# Mutating a minibinder against a CHRD domain-containing protein

The target is a CHRD domain-containing protein from the Terrabacteria group.

Target sequence: MSARARRTVAGLTAAALLTLTLAPGAAAGGRPFTTDLTGEAEVSATGVPNQGDLDGFGTAELTINPGLGQVCWSIEVSDVETITAAHIHVSPVISAGPVVVPLNPYASGCVDVDRELALAIIHDPSAYYVNVHNATYPAGALRGQLGR

Starting binder: QSEREKVQELFDKARELIDAYGSDSSTAAPYLEQLENLLRHAEEIERNEHKIGYRVQLKALYEMLKKFVEALKNGDDEAIEAVFQ

All structures and binding effects described here are predicted by computation, and none has been measured.

## Variant 1: Q57W, A60L

In the starting design, our first baseline, binder Gln57 rests against target Val90 and hydrogen-bonds to Asp124. Binder Ala60 grazes target Val90, Pro98 and Val100.

Enlarging both is predicted to be severely damaging, and no reliable complex emerges. These third-helix sites may lack room for the bulk, though either mutation could be responsible.

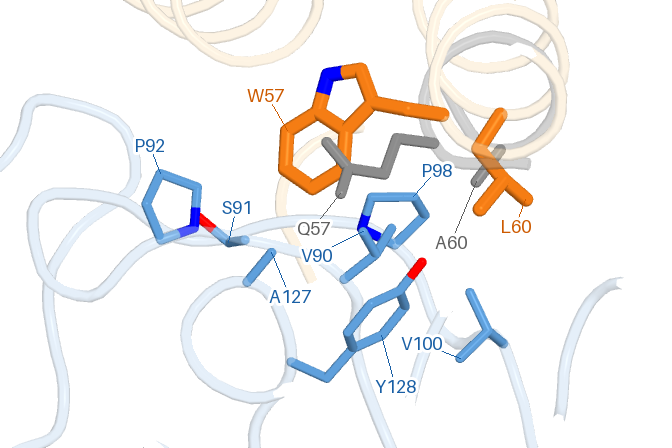
Q57W and A60L near target Val90, Pro98 and Val100, with old side chains gray, new ones orange and target residues blue. In every panel, a dashed line is a polar contact in that particular model; the text counts only contacts that most of the models share.

## Variant 2: V7F, F11K, D12I

On the binder's first helix, Val7 brushes target Pro92, Phe11 lies against Ser91, Pro92 and Val93, and Asp12 meets Val93.

The prediction is heavily damaging. The binder shifts, none of the new residues holds a lasting contact, and its Arg4 loses a salt bridge to target Asp124. Replacing an aromatic ring with a charge beside this largely nonpolar loop is a plausible cause.

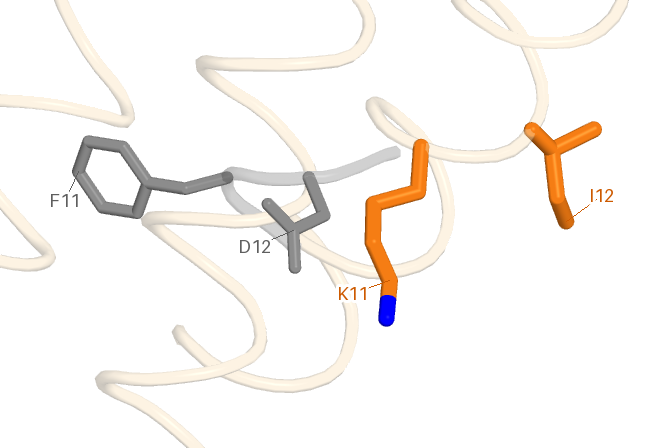
F11K and D12I, with the old binder overlaid on the new pose and no target residue close enough to draw.

## Variant 3: I52E, R55Q, V56Q

All three binder residues face target Glu116: Ile52 touches it, Arg55 forms a salt bridge, and Val56 also reaches Leu117 and Ala120.

This set is predicted to be very damaging, leaving no credible pose. Probably this target helix is poorly served by losing hydrophobic partners and a positive charge while gaining an acidic neighbour.

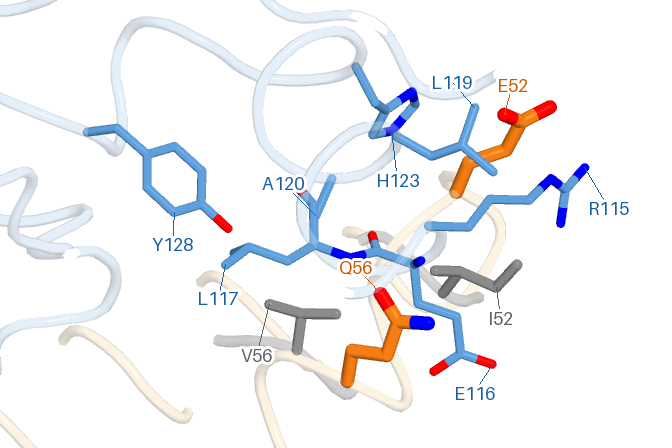
V56Q and I52E, overlaid on the baseline pose near target Glu116, Leu117 and Ala120.

## Variant 4: Q8Y, R15P, Q57R

Binder Gln8 contacts target Pro92 and Val93. Binder Arg15 spans target Ala45, Thr46 and Ser95 and hydrogen-bonds to the Ile94 backbone, while binder Gln57 meets target Val90 and Asp124.

Together the mutations are predicted to be strongly damaging. Binder Tyr8 finds no stable partner, Pro15 keeps only target Ala45, and Arg57 only Val90. Proline cannot donate a backbone hydrogen bond, so it may distort the first helix.

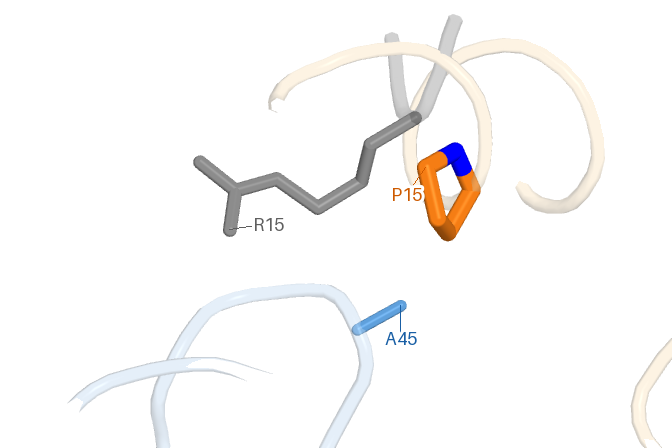
R15P beside target Ala45, with the old binder overlaid on the new pose.

## Variant 5: A60K, Q85S

Binder Ala60 sits lightly against target Val90, Pro98 and Val100, and the binder's terminal Gln85 touches target Pro138.

A severely damaging effect is predicted, with no dependable binding mode. Crowding a long, charged lysine among nonpolar residues seems the likelier problem, although the mutations are not separated.

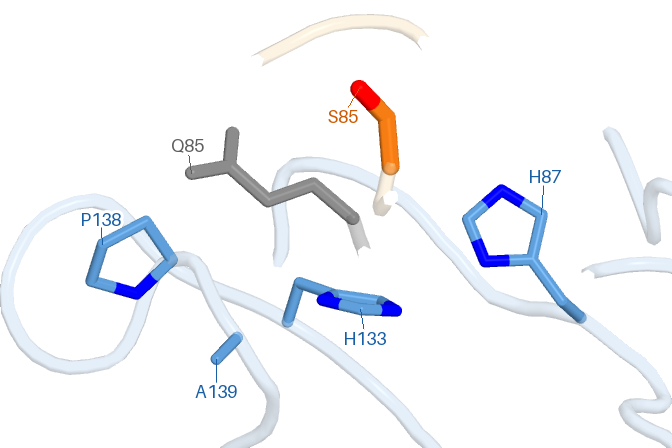
Q85S, overlaid on the baseline pose near target Pro138 and Ala139.

## Variant 6: D12K, R15Q, F84R

Binder Asp12 contacts target Val93, Arg15 lies along Ala45, Thr46 and Ser95 while bonding to the Ile94 backbone, and Phe84 touches Ala45.

The combination is predicted to be advantageous and becomes the baseline. In a shifted pose, binder Gln15 meets target Ala45 and Ala96, Lys12 only skims the surface, and Arg84 has no lasting contact. Binder Phe11 gains target Gly97, while Ile52 trades Glu116 for Leu119 and His123. The benefit may come from this reseating, and no single mutation can take credit.

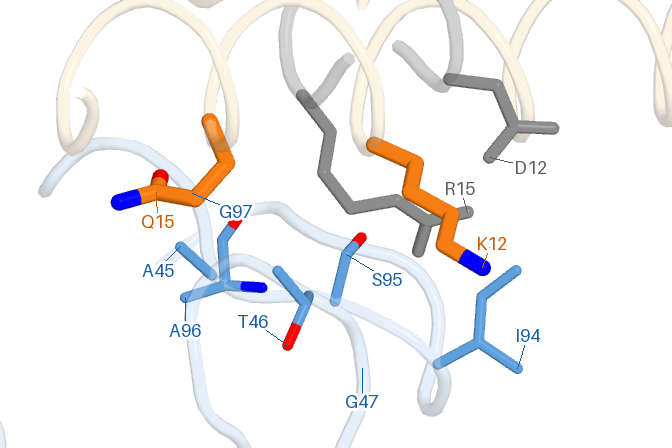
R15Q and D12K near target Ala45, Thr46, Ser95 and Ala96.

## Variant 7: D19N, V56R, A60P

Binder Asp19 now touches target Ala45, Val56 sits against Leu117 and Ala120, and Ala60 still skims Val90, Pro98 and Val100.

This variant is predicted to be highly damaging and yields no trustworthy complex. Arginine likely suits the hydrophobic patch poorly, and proline may disrupt the third helix.

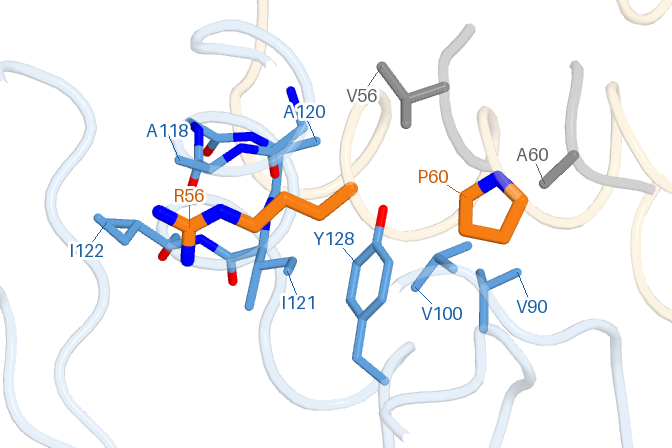
V56R and A60P, overlaid on the baseline pose near target Val90, Val100, Leu117 and Ala120.

## Variant 8: Q8L, E16Q, Q85F

Binder Gln8 contacts target Pro92 and Glu16 contacts Thr46. Binder Gln85 brushes target His89, Pro138 and the stretch from Gly97 to Val99.

The predicted effect is damaging. Binder Leu8 adds target Val93 and Phe85 finds Ala139, but Gln16 loosens from Thr46, Arg4 loses a hydrogen bond to Ser126, and Phe11 leaves Gly97. The added hydrophobic contact apparently fails to repay the losses.

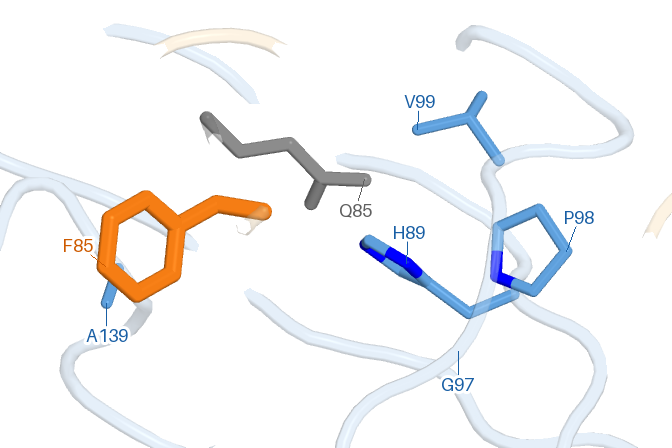
Q85F near target His89, Pro98 and Ala139.

## Variant 9: Q57K, R84F

Binder Gln57 touches target Val90 and hydrogen-bonds to Asp124, whereas binder Arg84 has no persistent partner.

The pair is predicted to be severely damaging, even though binder Lys57 keeps target Val90 and forms a salt bridge with Asp124. The restored Phe84 makes no stable contact. Binder Glu46 comes near target Glu116, and binder Gln15 and Asp19 lose target Ala96 and Ala45, respectively. Repulsion and lost packing may outweigh the new ion pair.

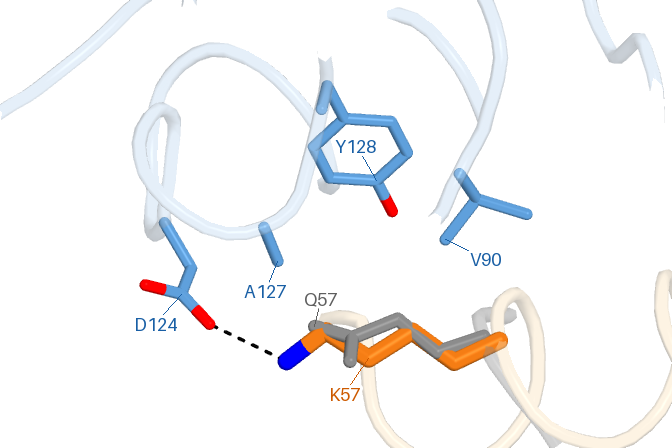
Q57K near target Val90 and Asp124.

## Variant 10: R55Y, A60P

Binder Arg55 pairs with target Glu116, and binder Ala60 lies just within reach of target Val90, Pro98 and Val100.

The result is predicted to be very damaging, with no convincing pose. Tyrosine cannot replace the salt bridge and proline strains a helix, so either could explain it.

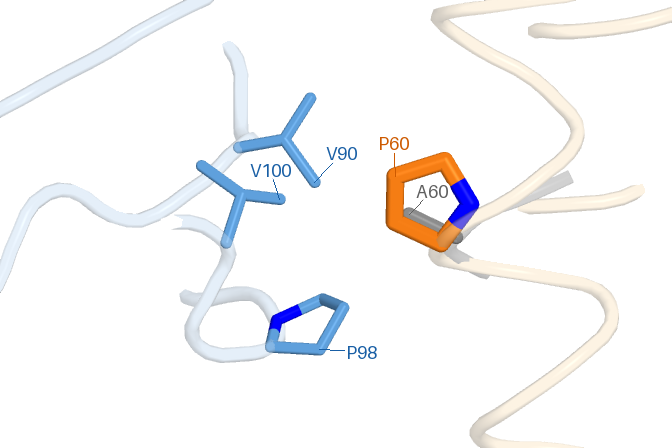
A60P near target Val90, Pro98 and Val100.

## Variant 11: Q8E, Q57M

Binder Gln8 rests on target Pro92, while binder Gln57 contacts target Val90 and bonds to Asp124.

These mutations are predicted to be advantageous, and both enter the baseline. Binder Glu8 covers target Pro92 and Val93, and Met57 covers Val90 and Pro92. Binder Phe11 gains target Pro98 in place of Gly97, Lys12 gains Val93, and Val56 regains Glu116. Better nonpolar packing may more than offset the polar bonds that position 57 and binder Arg4 give up, including those to target Asp124.

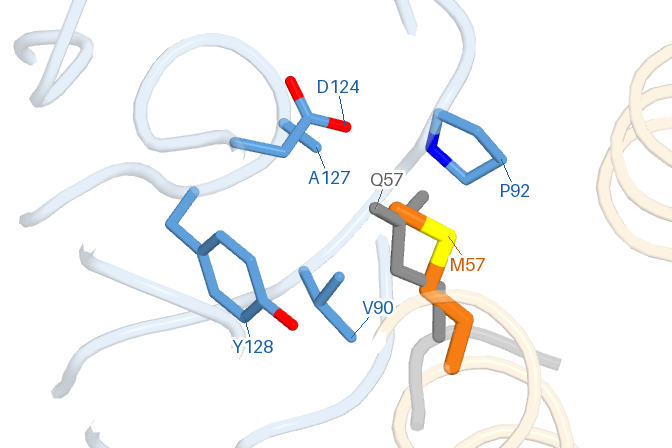
Q57M near target Val90, Pro92 and Asp124.

## Variant 12: I52L

Binder Ile52, on the third helix, leans on target Glu116.

The swap is predicted to be tolerated, with essentially no change, and the baseline keeps isoleucine. Binder Leu52 retains target Glu116 and adds Leu119. Similar size and hydrophobicity probably make the two interchangeable here.

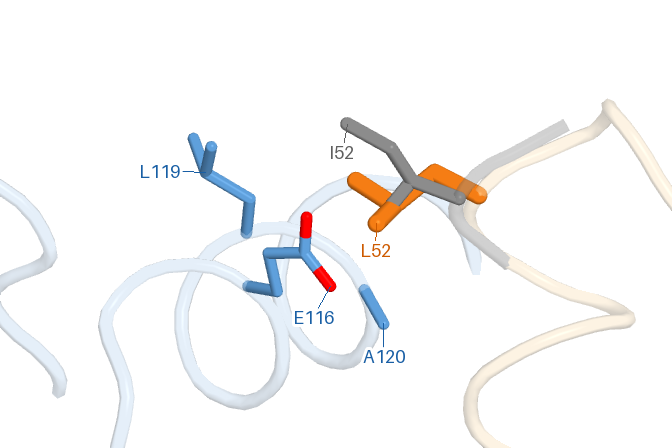
I52L near target Glu116, Leu119 and Ala120.

## Variant 13: D19P, I52F, V56F

Binder Asp19 touches target Ala45, Ile52 touches Glu116, and Val56 nestles against Glu116, Leu117 and Ala120.

The trio is predicted to be heavily damaging, and no reliable pose is found. Aromatic rings may be too large for the space beside the target helix, though a proline in the binder's first helix could also be at fault.

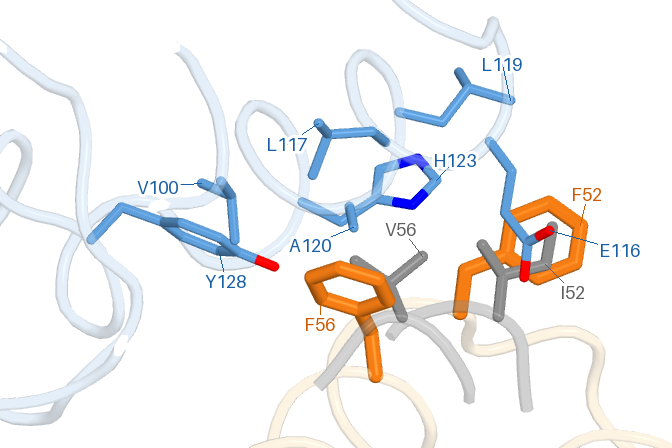
V56F and I52F near target Glu116, Leu117, Leu119 and Ala120.

## Variant 14: A60E

In the current baseline, binder Ala60 sits against target Pro98.

This mutation alone is predicted to be severely damaging, leaving no credible complex. Glutamate presumably forces bulk and charge into a tight, nonpolar site. A need for a small, helix-friendly residue would also fit the earlier variants with leucine, lysine or proline here.

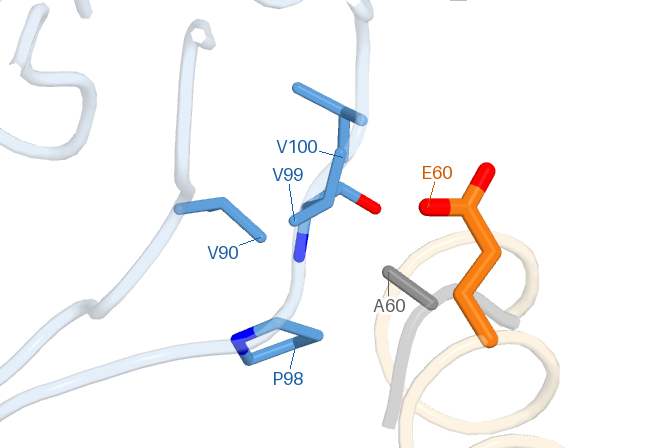
A60E, overlaid on the baseline pose near target Val90, Pro98 and Val100.

## Variant 15: Q15F, M57I

Binder Gln15 contacts target Ala45 and Ala96 and hydrogen-bonds to the Ala96 backbone. Binder Met57 lies against target Val90 and Pro92.

The pair is predicted to be damaging. Binder Phe15 extends to target Gly97 and Pro98 but cannot make the hydrogen bond, while Ile57 keeps methionine's partners. The lost bond, or isoleucine's stiffer branched shape, may cost more than the extra contact provides.

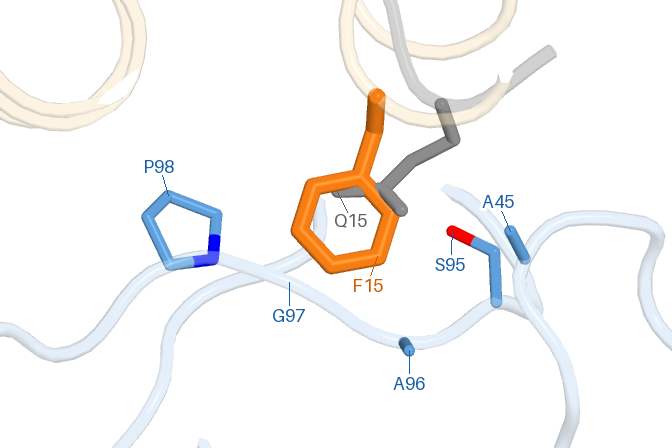
Q15F near target Ala45, Ala96, Gly97 and Pro98.

## Variant 16: R55N, V56D

Binder Arg55 forms its salt bridge with target Glu116, and binder Val56 contacts target Glu116, Leu117 and Ala120.

A strongly damaging outcome is predicted, without a dependable pose. The likely reason echoes variant 3: a positive charge and a hydrophobic contact disappear, and an acid arrives beside the target's glutamate.

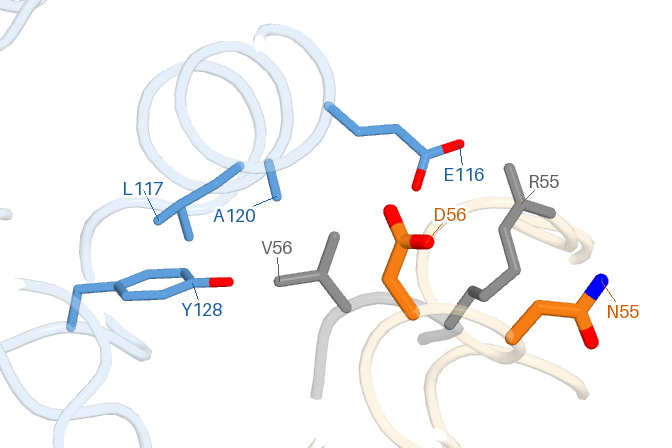
V56D and R55N, overlaid on the baseline pose near target Glu116, Leu117 and Ala120.

## Variant 17: F11V, D19P

Binder Phe11 spreads across target Val90, Ser91, Pro92 and Pro98, and binder Asp19 touches target Ala45.

The change is predicted to be highly damaging, and the complex cannot be modelled reliably. Valine is probably too small to cover the ring's footprint, although the accompanying proline clouds that inference.

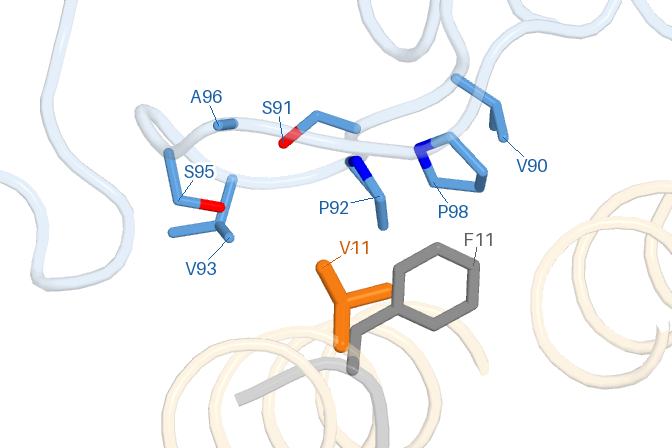
F11V near target Val90, Ser91, Pro92 and Pro98.

## Variant 18: E46Y

Binder Glu46, on the second helix, has no lasting contact with the target.

Tyrosine here is predicted to be advantageous and joins the baseline. It makes no stable contact either, but binder Lys59 gains a salt bridge to target Asp114. The effect appears indirect: removing a negative charge may ease the approach to target Asp114 and Glu116, consistent with the like charges that met in variant 9.

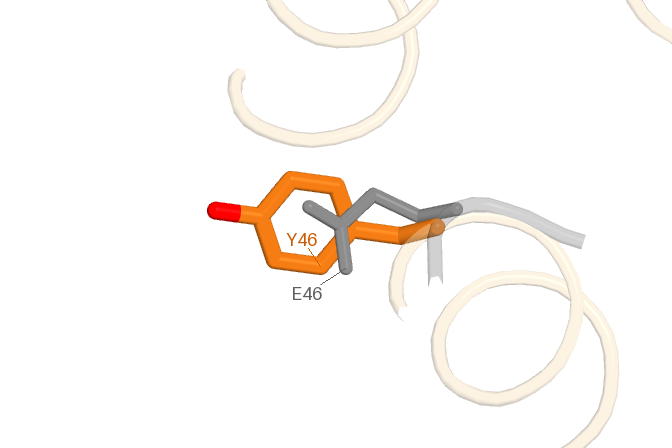
E46Y, with no target residue close enough to draw.

## Variant 19: I52L

With binder Tyr46 in place, Ile52 still rests against target Glu116.

Leucine is again predicted to be tolerated, making no real difference, so isoleucine stays. Binder Leu52 touches target Glu116, Leu119 and Ala120, but the wider contact apparently adds little.

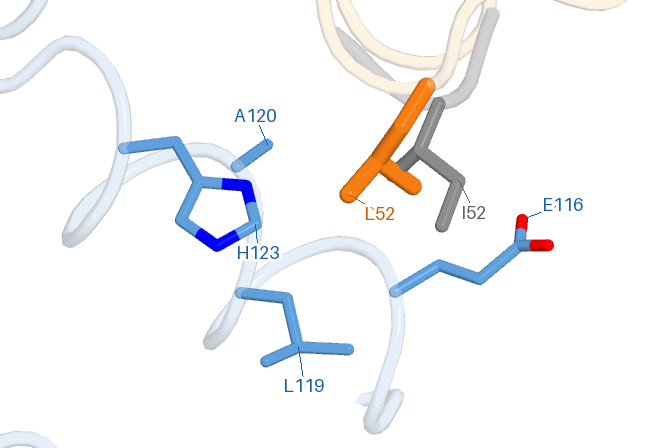
I52L near target Glu116, Leu119, Ala120 and His123.

## The final design

Variant 18 is the best overall, carrying Q8E, D12K, R15Q, E46Y, Q57M and F84R. It is predicted to be a large improvement on the start, with a confidently modelled interface.

Final binder: QSEREKVEELFKKAQELIDAYGSDSSTAAPYLEQLENLLRHAEEIYRNEHKIGYRVMLKALYEMLKKFVEALKNGDDEAIEAVRQ

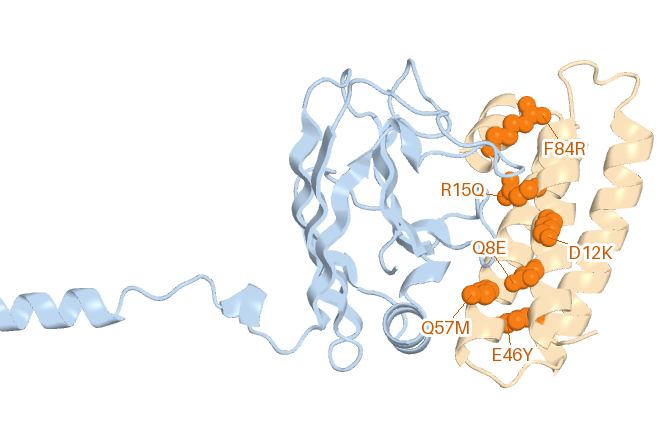
The final complex, with the target pale blue, the binder pale orange and side chains that differ from the start as orange spheres.

## What this target wants from a binder

The predictions favor a close, mostly nonpolar fit around target Val90, Pro92 and Pro98. The binder supplies it with aromatic Phe11, flexible Met57, small Ala60 and Met64. Nearby, binder Glu8 and Lys12 contact target Val93, Gln15 offers a polar side chain beside Ala96, and Asp19 meets Ala45.

Against the target helix bearing Glu116, Leu117 and Ala120, they favor modest aliphatic residues: valine at binder position 56 and isoleucine or leucine at 52. Positive charges at binder positions 55 and 59 pair with target Glu116 and Asp114, and tyrosine is preferred to glutamate at binder position 46.

The predictions disfavor proline within the binder's helices, bulk or charge at 56 and 60, positive charge at 57, and loss of Phe11 or Arg55. Most of these cautions rest on combined mutations, with only A60E shown to be damaging alone. Extra contacts, even a new salt bridge, do not by themselves ensure better predicted binding.